A lysine stands out at this site, its positive charge set beside a patch of helical leucines. It belongs to the target, a transcriptional regulator from Nitrospira (possibly one domain of it).

Target: MEPIIPRDVGLFILKRIDSIAQLEAVLLLRQSPDTWWECKEVADRLYIPEKNCAPILAGLCGQGLLVCVNEQTKPVYRYRPDTGDLREMVDRLAYYYSKHLVPVSNLVHAKARTRIEGFARAFDLTSEE

Starting nanobody: QVQLQESGGGLVQAGGSLRLSCKASGITDSILFTTWYRQAPGKERELVALILVDGDTNTVDSVKGRFTISRDNVQNTVYLEMNNLKPEDTAVYYCNAYSLSTAAPYWGQGTQVTVSS

Modelled complex:
């Protein structure tokens, strides 16, 4: 049987996408790749508190999906995957999210539950490799 | 659809070892990751270990160094090797597999592990 989401996209979601808010943040900035965003602007578009959005954007920068620079007193963010392979993977993620919203959402929620109950804890405290 | 069957549980003395098996059947090439959980009487079910389709694994701190998760792709079986067992490891152990074909988890029936002192 053909999987609804390709295996490599599924692994990418498991390893890199922590929440729906994070997924929607990277895809929002992807739609306007030449635009620099402040955290408040992204938070307003996603209907989430700025305090929840800031760690999302910082994390996406740490993953090489966004670029972050300080402008005056505040960071600004723009979509810029570090490699062509990463850009292509995000393009495929955007496609499968748009075409298969519920399956992608289910996987993100399943991952989040796993991270909360044990997966994330193991990475946070004892990852020595 | 994926069907899971655990085996390998039983009664063992403290300090002993067991290997649990989770044999998958049905549309097994759709499995993205497999997880072992356990549930002691009167307690909530808790994560023990997981293995991704690419072979990456993770285990929770309380069993790290004692339990190892692995997979045999020919037998479609995920193992939980449990060493240096302690009475607090006594629980029903469940495996769970997440299917990309159905975007849903599937559970086994569970296998009892009892560790006596």
């Amino acid at each position: 049987m053909e999987p609804i989401i390709p295996r490599d996209v599924g692994l990418f979601i498991l390893k890199r996408i922590d929440s729906i808010a994070q997924l929607e943040a990277v895809l929002l900035l992807r739609q306007s790749p030449d635009t620099w965003w402040e955290c408040k602007e992204v938070a307003d578009r996603l209907y989430i508190p700025e305090k929840n959005c800031a760690p999302i954007l910082a994390g996406l920068c740490g993953q090489g999906l966004l670029v972050c620079v300080n402008e005056q007193t505040k960071p600004v963010y723009r979509y810029r995957p570090d490699t062509g392979d990463l850009r292509e993977m995000v393009d495929r993620l955007a496609y499968y999210y748009s075409k298969h919203l519920v399956p992608v959402s289910n996987l993100v929620h399943a991952k989040a539950r796993t991270r909360i109950e044990g997966f994330a804890r193991a990475f946070d405290l004892t990852s020595e490799e | 659809q994926v069907q899971l069957q655990e085996s390998g549980g039983g009664l063992v003395q403290a300090g002993g070892s067991l290997r649990l098996s989770c044999k998958a059947s049905g549309i097994t090439d759709s499995i993205l990751f497999t997880t072992w959980y356990r549930q002691a009487p009167g307690k909530e079910r808790e994560l023990v270990a997981l293995i991704l389709v690419d072979g990456d694994t993770n285990t929770v701190d309380s069993v790290k160094g004692r339990f190892t998760i692995s997979r045999d792709n020919v037998q479609n079986t995920v193992y939980l090797e449990m060493n240096n067992l302690k009475p607090e490891d006594t629980a029903v152990y469940y495996c769970n597999a997440y299917s990309l074909s159905t975007a849903a988890p599937y559970w086994g029936q569970g296998t009892q592990v009892t560790v006596s002192s």

All structures and outcomes here are computed, with each effect drawn from a model's assessment of the interface rather than an experiment. Numbering is sequential along each chain, without an antibody scheme. Every replacement is made in the binder, starting from the best design so far, called the reference.

Q: Phe33 rests on target Leu14, while Asp54 touches target Leu11 and forms a salt bridge with Lys15. Does Phe33Leu+Asp54Leu gain or lose predicted affinity?

A: It loses a great deal, and no reliable pose emerges. Removing the charge pair may be responsible, but either replacement could contribute.

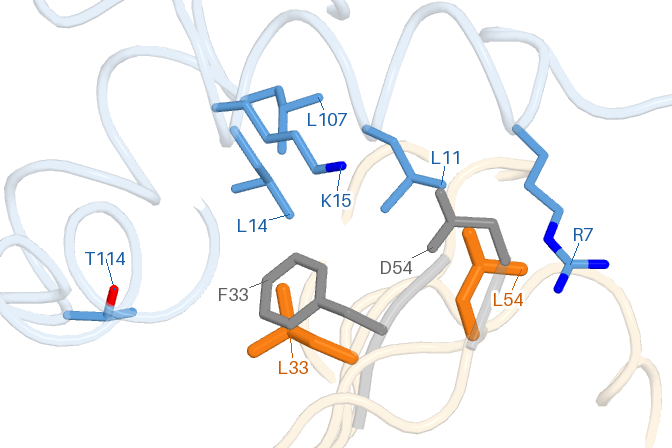
Phe33Leu+Asp54Leu, with old side chains gray, new ones orange, and target residues including Leu14 and Lys15 blue. These views use one predicted model apiece and draw its polar contacts as dashes; some don't hold up in repeat predictions, and the text doesn't count them.

Q: Leu52 lies against target Leu11 and Lys15. Which is predicted to bind more tightly, Leu52Gly or the reference?

A: Neither; they look equivalent. Glycine makes no lasting contact, while binder Leu50 reaches target Phe123. The leucine at 52 seems dispensable.

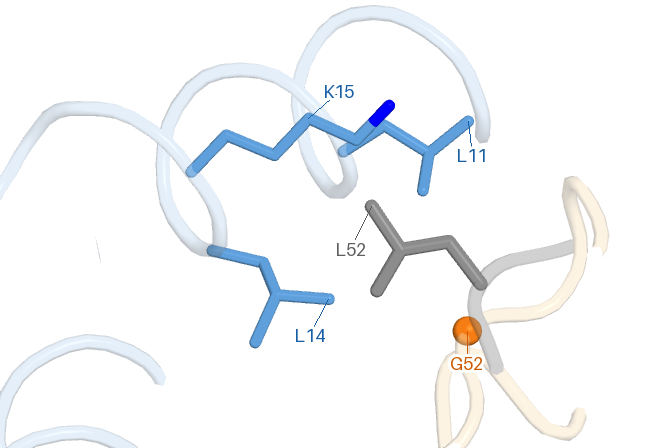
Leu52Gly beside target Leu11, Leu14 and Lys15.

Q: Leu32 contacts target Gly10, Leu11, Leu14 and Leu107. Tyr98 touches target Leu107 and Ala110, hydrogen-bonding to the former's backbone. Does Leu32Pro+Tyr98Phe do anything to modelled binding?

A: Not really. Pro32 keeps only target Leu14, and Phe98 loses the hydrogen bond but adds target Asn106. Gains elsewhere, including a backbone bond from binder Leu100 to target Ile5, may offset the losses.

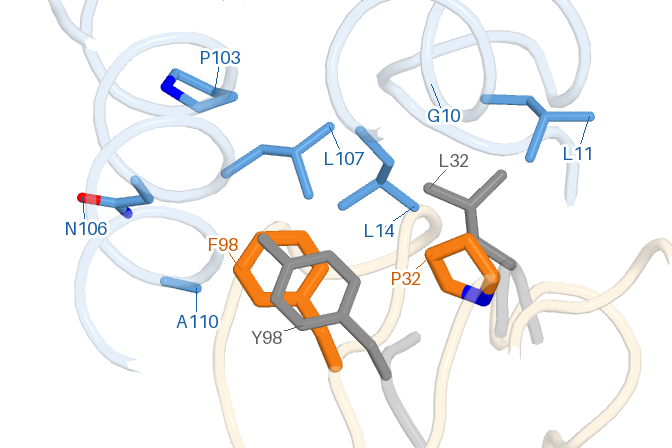
Leu32Pro+Tyr98Phe near target Leu14, Asn106 and Leu107.

Q: Leu52Tyr puts an aromatic ring where leucine meets target Leu11 and Lys15. Does expected affinity rise or fall?

A: It falls sharply. Tyrosine adds target Leu14, but the pose moves and hydrogen bonds to target Ile4 and Leu107 disappear. The larger ring probably pushes the binder out of place.

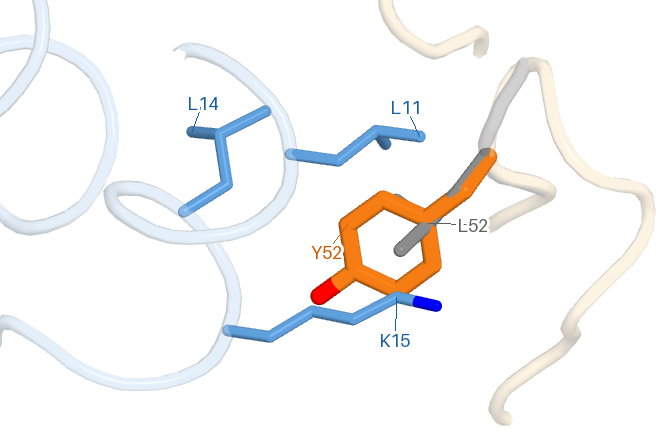
Leu52Tyr by target Leu11, Leu14 and Lys15, with the old binder superimposed on the new pose.

Q: Ser101 touches target Met1. Between Ser101Trp and the reference, which has the tighter computed binding?

A: The reference does. Tryptophan spreads across target Met1, Glu2 and Pro3, so lost contact does not explain the decline. Covering a potentially mobile chain end may be worth little.

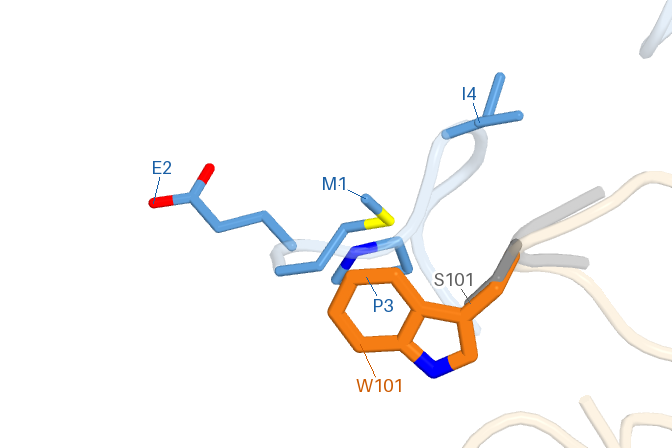
Ser101Trp alongside target Met1, Glu2 and Pro3.

Q: Phe33 leans on target Leu14. Does Phe33Val affect predicted binding at all?

A: Yes, it weakens it. Valine still reaches Leu14, but the binder repositions, picking up target Phe119 and Phe123. The aromatic ring may fill this hydrophobic space better.

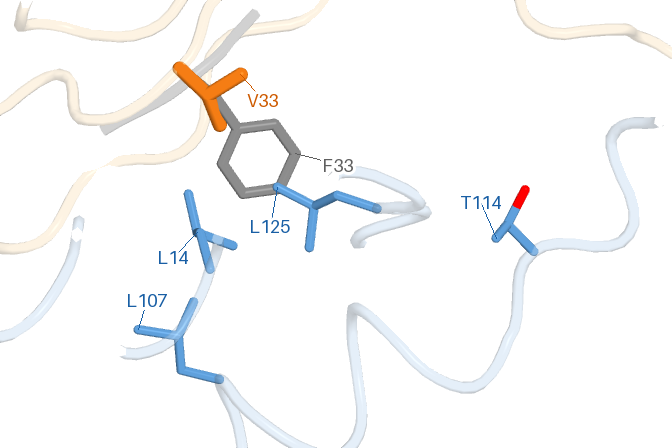
Phe33Val near target Leu14, Leu107 and Thr114.

Q: Thr59 has no consistent contact with the target. Does Thr59Gly gain or lose modelled affinity?

A: Neither. Glycine makes no lasting contact either, although the pose moves. This side chain appears to contribute little.

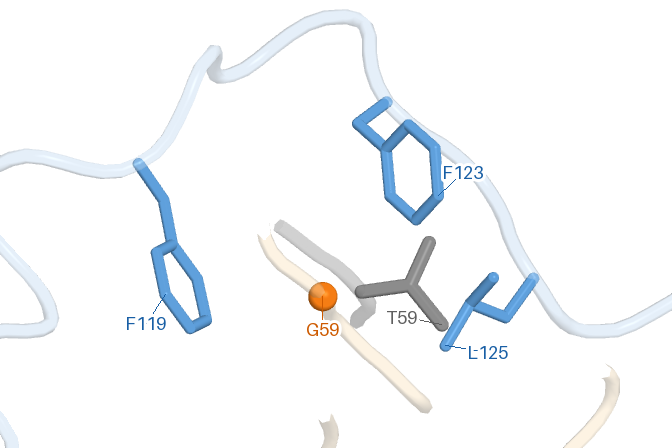
Thr59Gly with target Phe119 and Phe123, the old binder overlaid on the new pose.

Q: Asn58 touches target Phe119, and Tyr98 meets target Leu107 and Ala110, with a hydrogen bond to Leu107. Which is expected to bind more tightly, Asn58Arg+Tyr98Phe or the reference?

A: The mutant, which becomes the reference. Arg58 spans target Phe119 and Ala122, Phe98 contacts target Asn106, Leu107 and Ala110, and binder Leu100 adds target Ile5 and Arg7. Broader packing may explain the gain, but neither replacement can be credited alone.

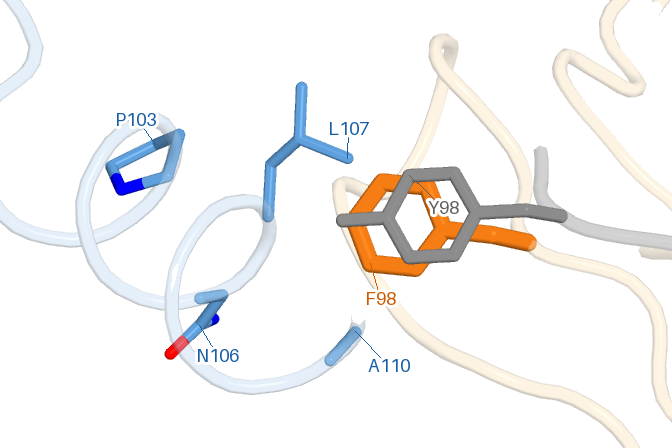
Tyr98Phe among target Asn106, Leu107 and Ala110.

Q: Ser30 has no regular partner on the target. Does Ser30Asp change computed binding?

A: Not appreciably, so serine stays. Asp30 touches target Pro3, while binder Arg58 approaches the similarly charged target Arg115, possibly cancelling a small benefit.

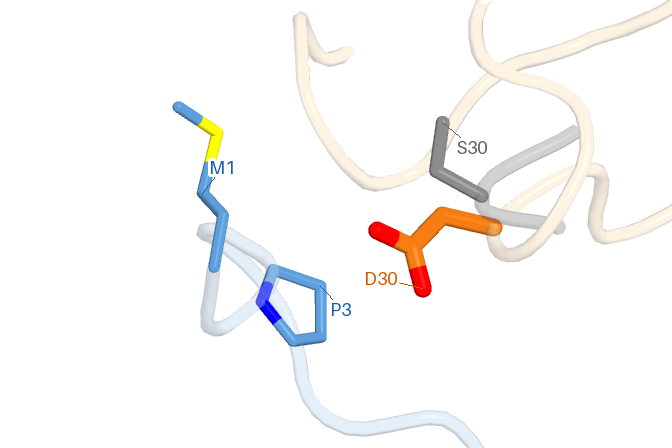
Ser30Asp beside target Met1 and Pro3.

Q: Val53 contacts target Arg7 and Leu11. Leu100 touches target Ile5 and Arg7 and shares a backbone hydrogen bond with Ile4. Does Val53Leu+Leu100Ile raise or lower predicted affinity?

A: It lowers it greatly. Leu53 keeps the same partners, but Ile100 touches target Pro3 and Ile5 without the backbone bond. Branching nearer the backbone may hinder that pairing, though Leu53 could also matter.

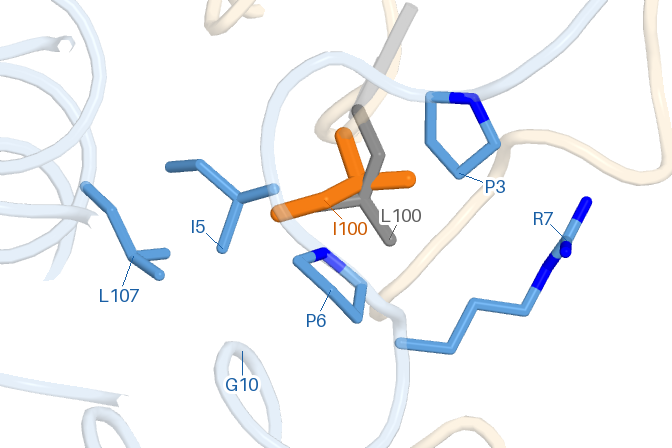
Leu100Ile near target Pro3, Ile5 and Arg7.

Q: Asp54 touches target Leu11 and pairs with Lys15, while Phe98 covers target Asn106, Leu107 and Ala110. Which is modelled as the tighter binder, Asp54Asn+Phe98Gly or the reference?

A: The reference, by far. The mutant cannot be placed with confidence. It gives up both a charge and a large hydrophobic surface, and either loss could be costly.

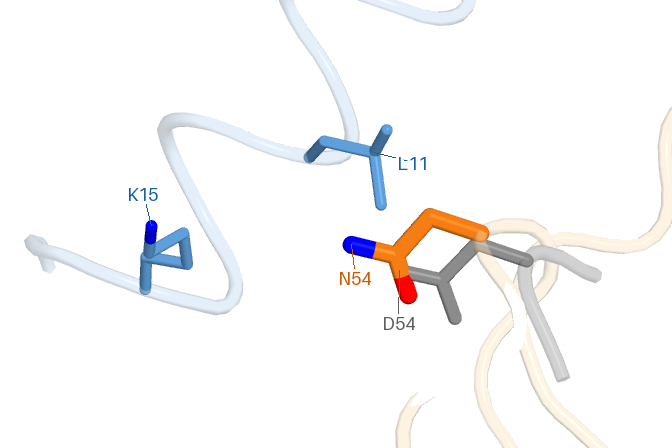
Asp54Asn with target Leu11 and Lys15.

Q: Val53 sits against target Arg7 and Leu11, next to Asp54 and its salt bridge to target Lys15. Does Val53Met+Asp54Phe alter expected binding?

A: Yes, it weakens it severely, leaving no dependable pose. Lost charge pairing and added bulk are both plausible causes.

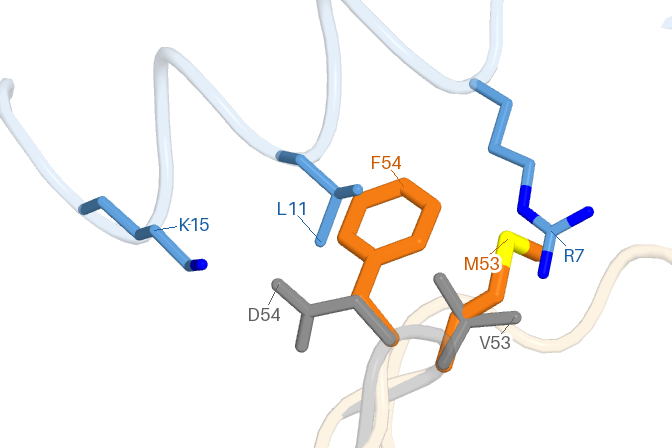
Val53Met+Asp54Phe overlaid on the earlier pose, with target Arg7, Leu11 and Lys15.

Q: Leu52Pro replaces the leucine touching target Leu11 and Lys15. Is affinity predicted to go up or down?

A: Up, and this mutant becomes the reference. The pose adjusts, Pro52 meets target Leu14, and binder Asp56 settles against target Lys15. Since glycine is neutral and tyrosine much worse on the earlier reference, a compact residue that stiffens the loop may suit this spot.

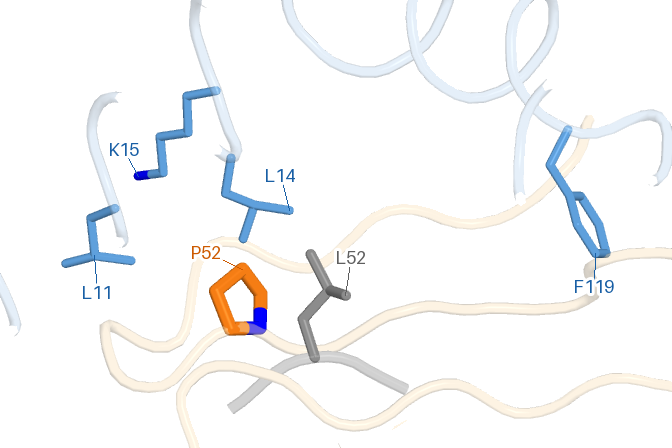
Leu52Pro near target Leu11, Leu14 and Lys15.

Q: Asp54 engages target Leu11 and Lys15, and Leu100 engages target Ile4, Ile5 and Arg7. Compare Asp54Gln+Leu100Ile with the reference: which has stronger predicted binding?

A: The reference, by a wide margin. In an altered pose, Gln54 touches target Asp8, and Ile100 meets target Pro3, Ile5, Arg7 and Leu107. Their salt bridge and backbone bond are both gone, which probably explains the drop.

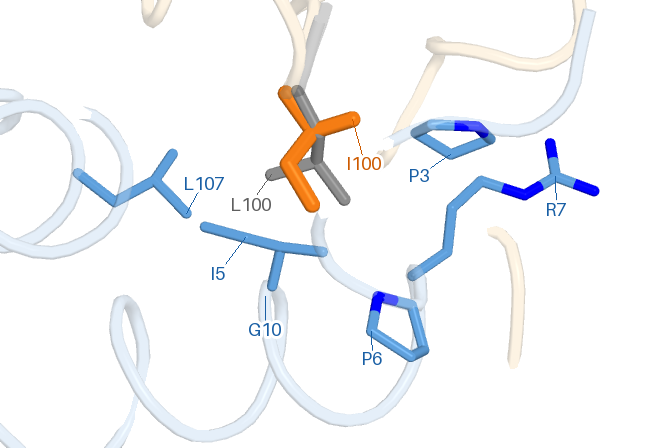
Leu100Ile by target Pro3, Ile5 and Arg7, with the old binder fitted onto the new pose.

Q: Arg58 now touches target Phe123 and Ser127. Ala103 rests on target Pro103, and its backbone hydrogen-bonds to target Asn106. Does Arg58Asn+Ala103Ser affect modelled binding?

A: Yes, it weakens it. Asn58 touches target Ala122, and Ser103 adds a hydrogen bond to the backbone of target Pro103. That may not compensate for the shorter reach at 58 or binder Asp56's lost packing against target Lys15.

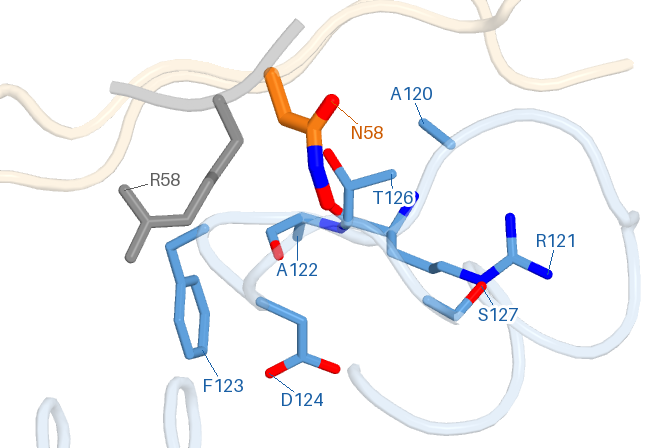
Arg58Asn near target Ala122, Phe123 and Ser127.

Q: Neither Ile27 nor Ser30 consistently touches the target. Does Ile27Leu+Ser30Asp gain or lose computed affinity?

A: It gains, and both replacements enter the reference. The pose changes, with Asp30 on target Pro3 and binder Leu50 on target Ile116, while Leu27 has no stable contact. Ser30Asp alone is neutral on an earlier reference, so the gain may depend on Leu27 or Pro52; the contacts do not settle it.

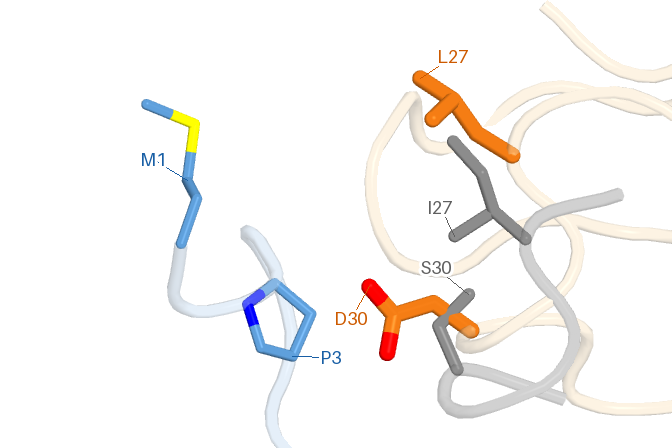
Ile27Leu+Ser30Asp with target Met1 and Pro3.

Q: Binder Ala103 touches target Pro103 and bonds through its backbone to target Asn106. Does Ala103Pro do anything to predicted binding?

A: Yes, it weakens it greatly. The new proline only grazes Asn106, and binder Leu100 loses its bond to target Ile4. Proline lacks an amide hydrogen and restricts the backbone, which probably disrupts this CDR3 loop.

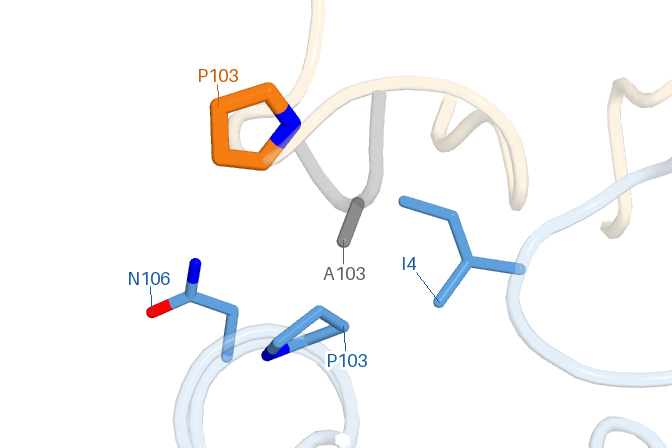
Ala103Pro beside target Ile4, Pro103 and Asn106.

The best design carries Ile27Leu+Ser30Asp+Leu52Pro+Asn58Arg+Tyr98Phe. It is predicted to bind far better than the start, with a confidently modelled interface.

Final sequence: QVQLQESGGGLVQAGGSLRLSCKASGLTDDILFTTWYRQAPGKERELVALIPVDGDTRTVDSVKGRFTISRDNVQNTVYLEMNNLKPEDTAVYYCNAFSLSTAAPYWGQGTQVTVSS

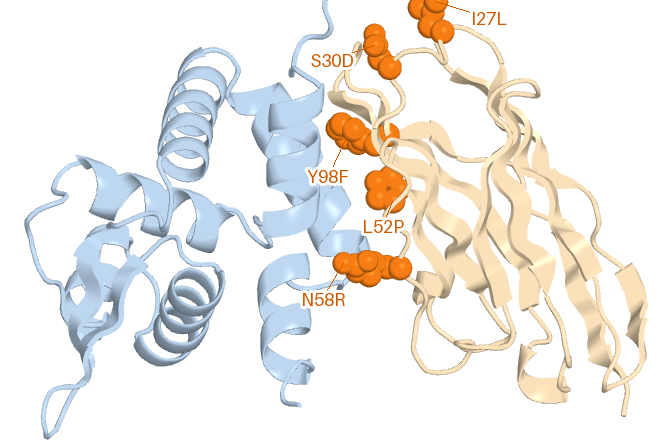
The whole final complex, with the target pale blue, the binder pale orange, and side chains that differ from the start as orange spheres.

The predictions favor a hydrophobic binder surface with acidic residues at its edge. Binder Leu32, Phe33, Val53 and Phe98 cover the target patch of Leu11, Leu14, Leu107 and Ala110, with an aromatic ring preferred at 33 and no hydroxyl needed at 98. Binder Asp54 and Asp56 pair with target Lys15, and compact proline does best at 52. Binder Leu47, Leu50 and the long Arg58 extend the interface over target Thr114, Ile116 and Phe119, while Leu100 and Ala103 supply backbone bonds to target Ile4 and Asn106.

In the binder, the predictions disfavor bulky aromatics at 52 or 101, valine at 33 and proline at 103. Every mutant replacing Asp54 or Leu100 also fares far worse, although always alongside another replacement, so the safer choice is to keep aspartate at 54 and leucine at 100.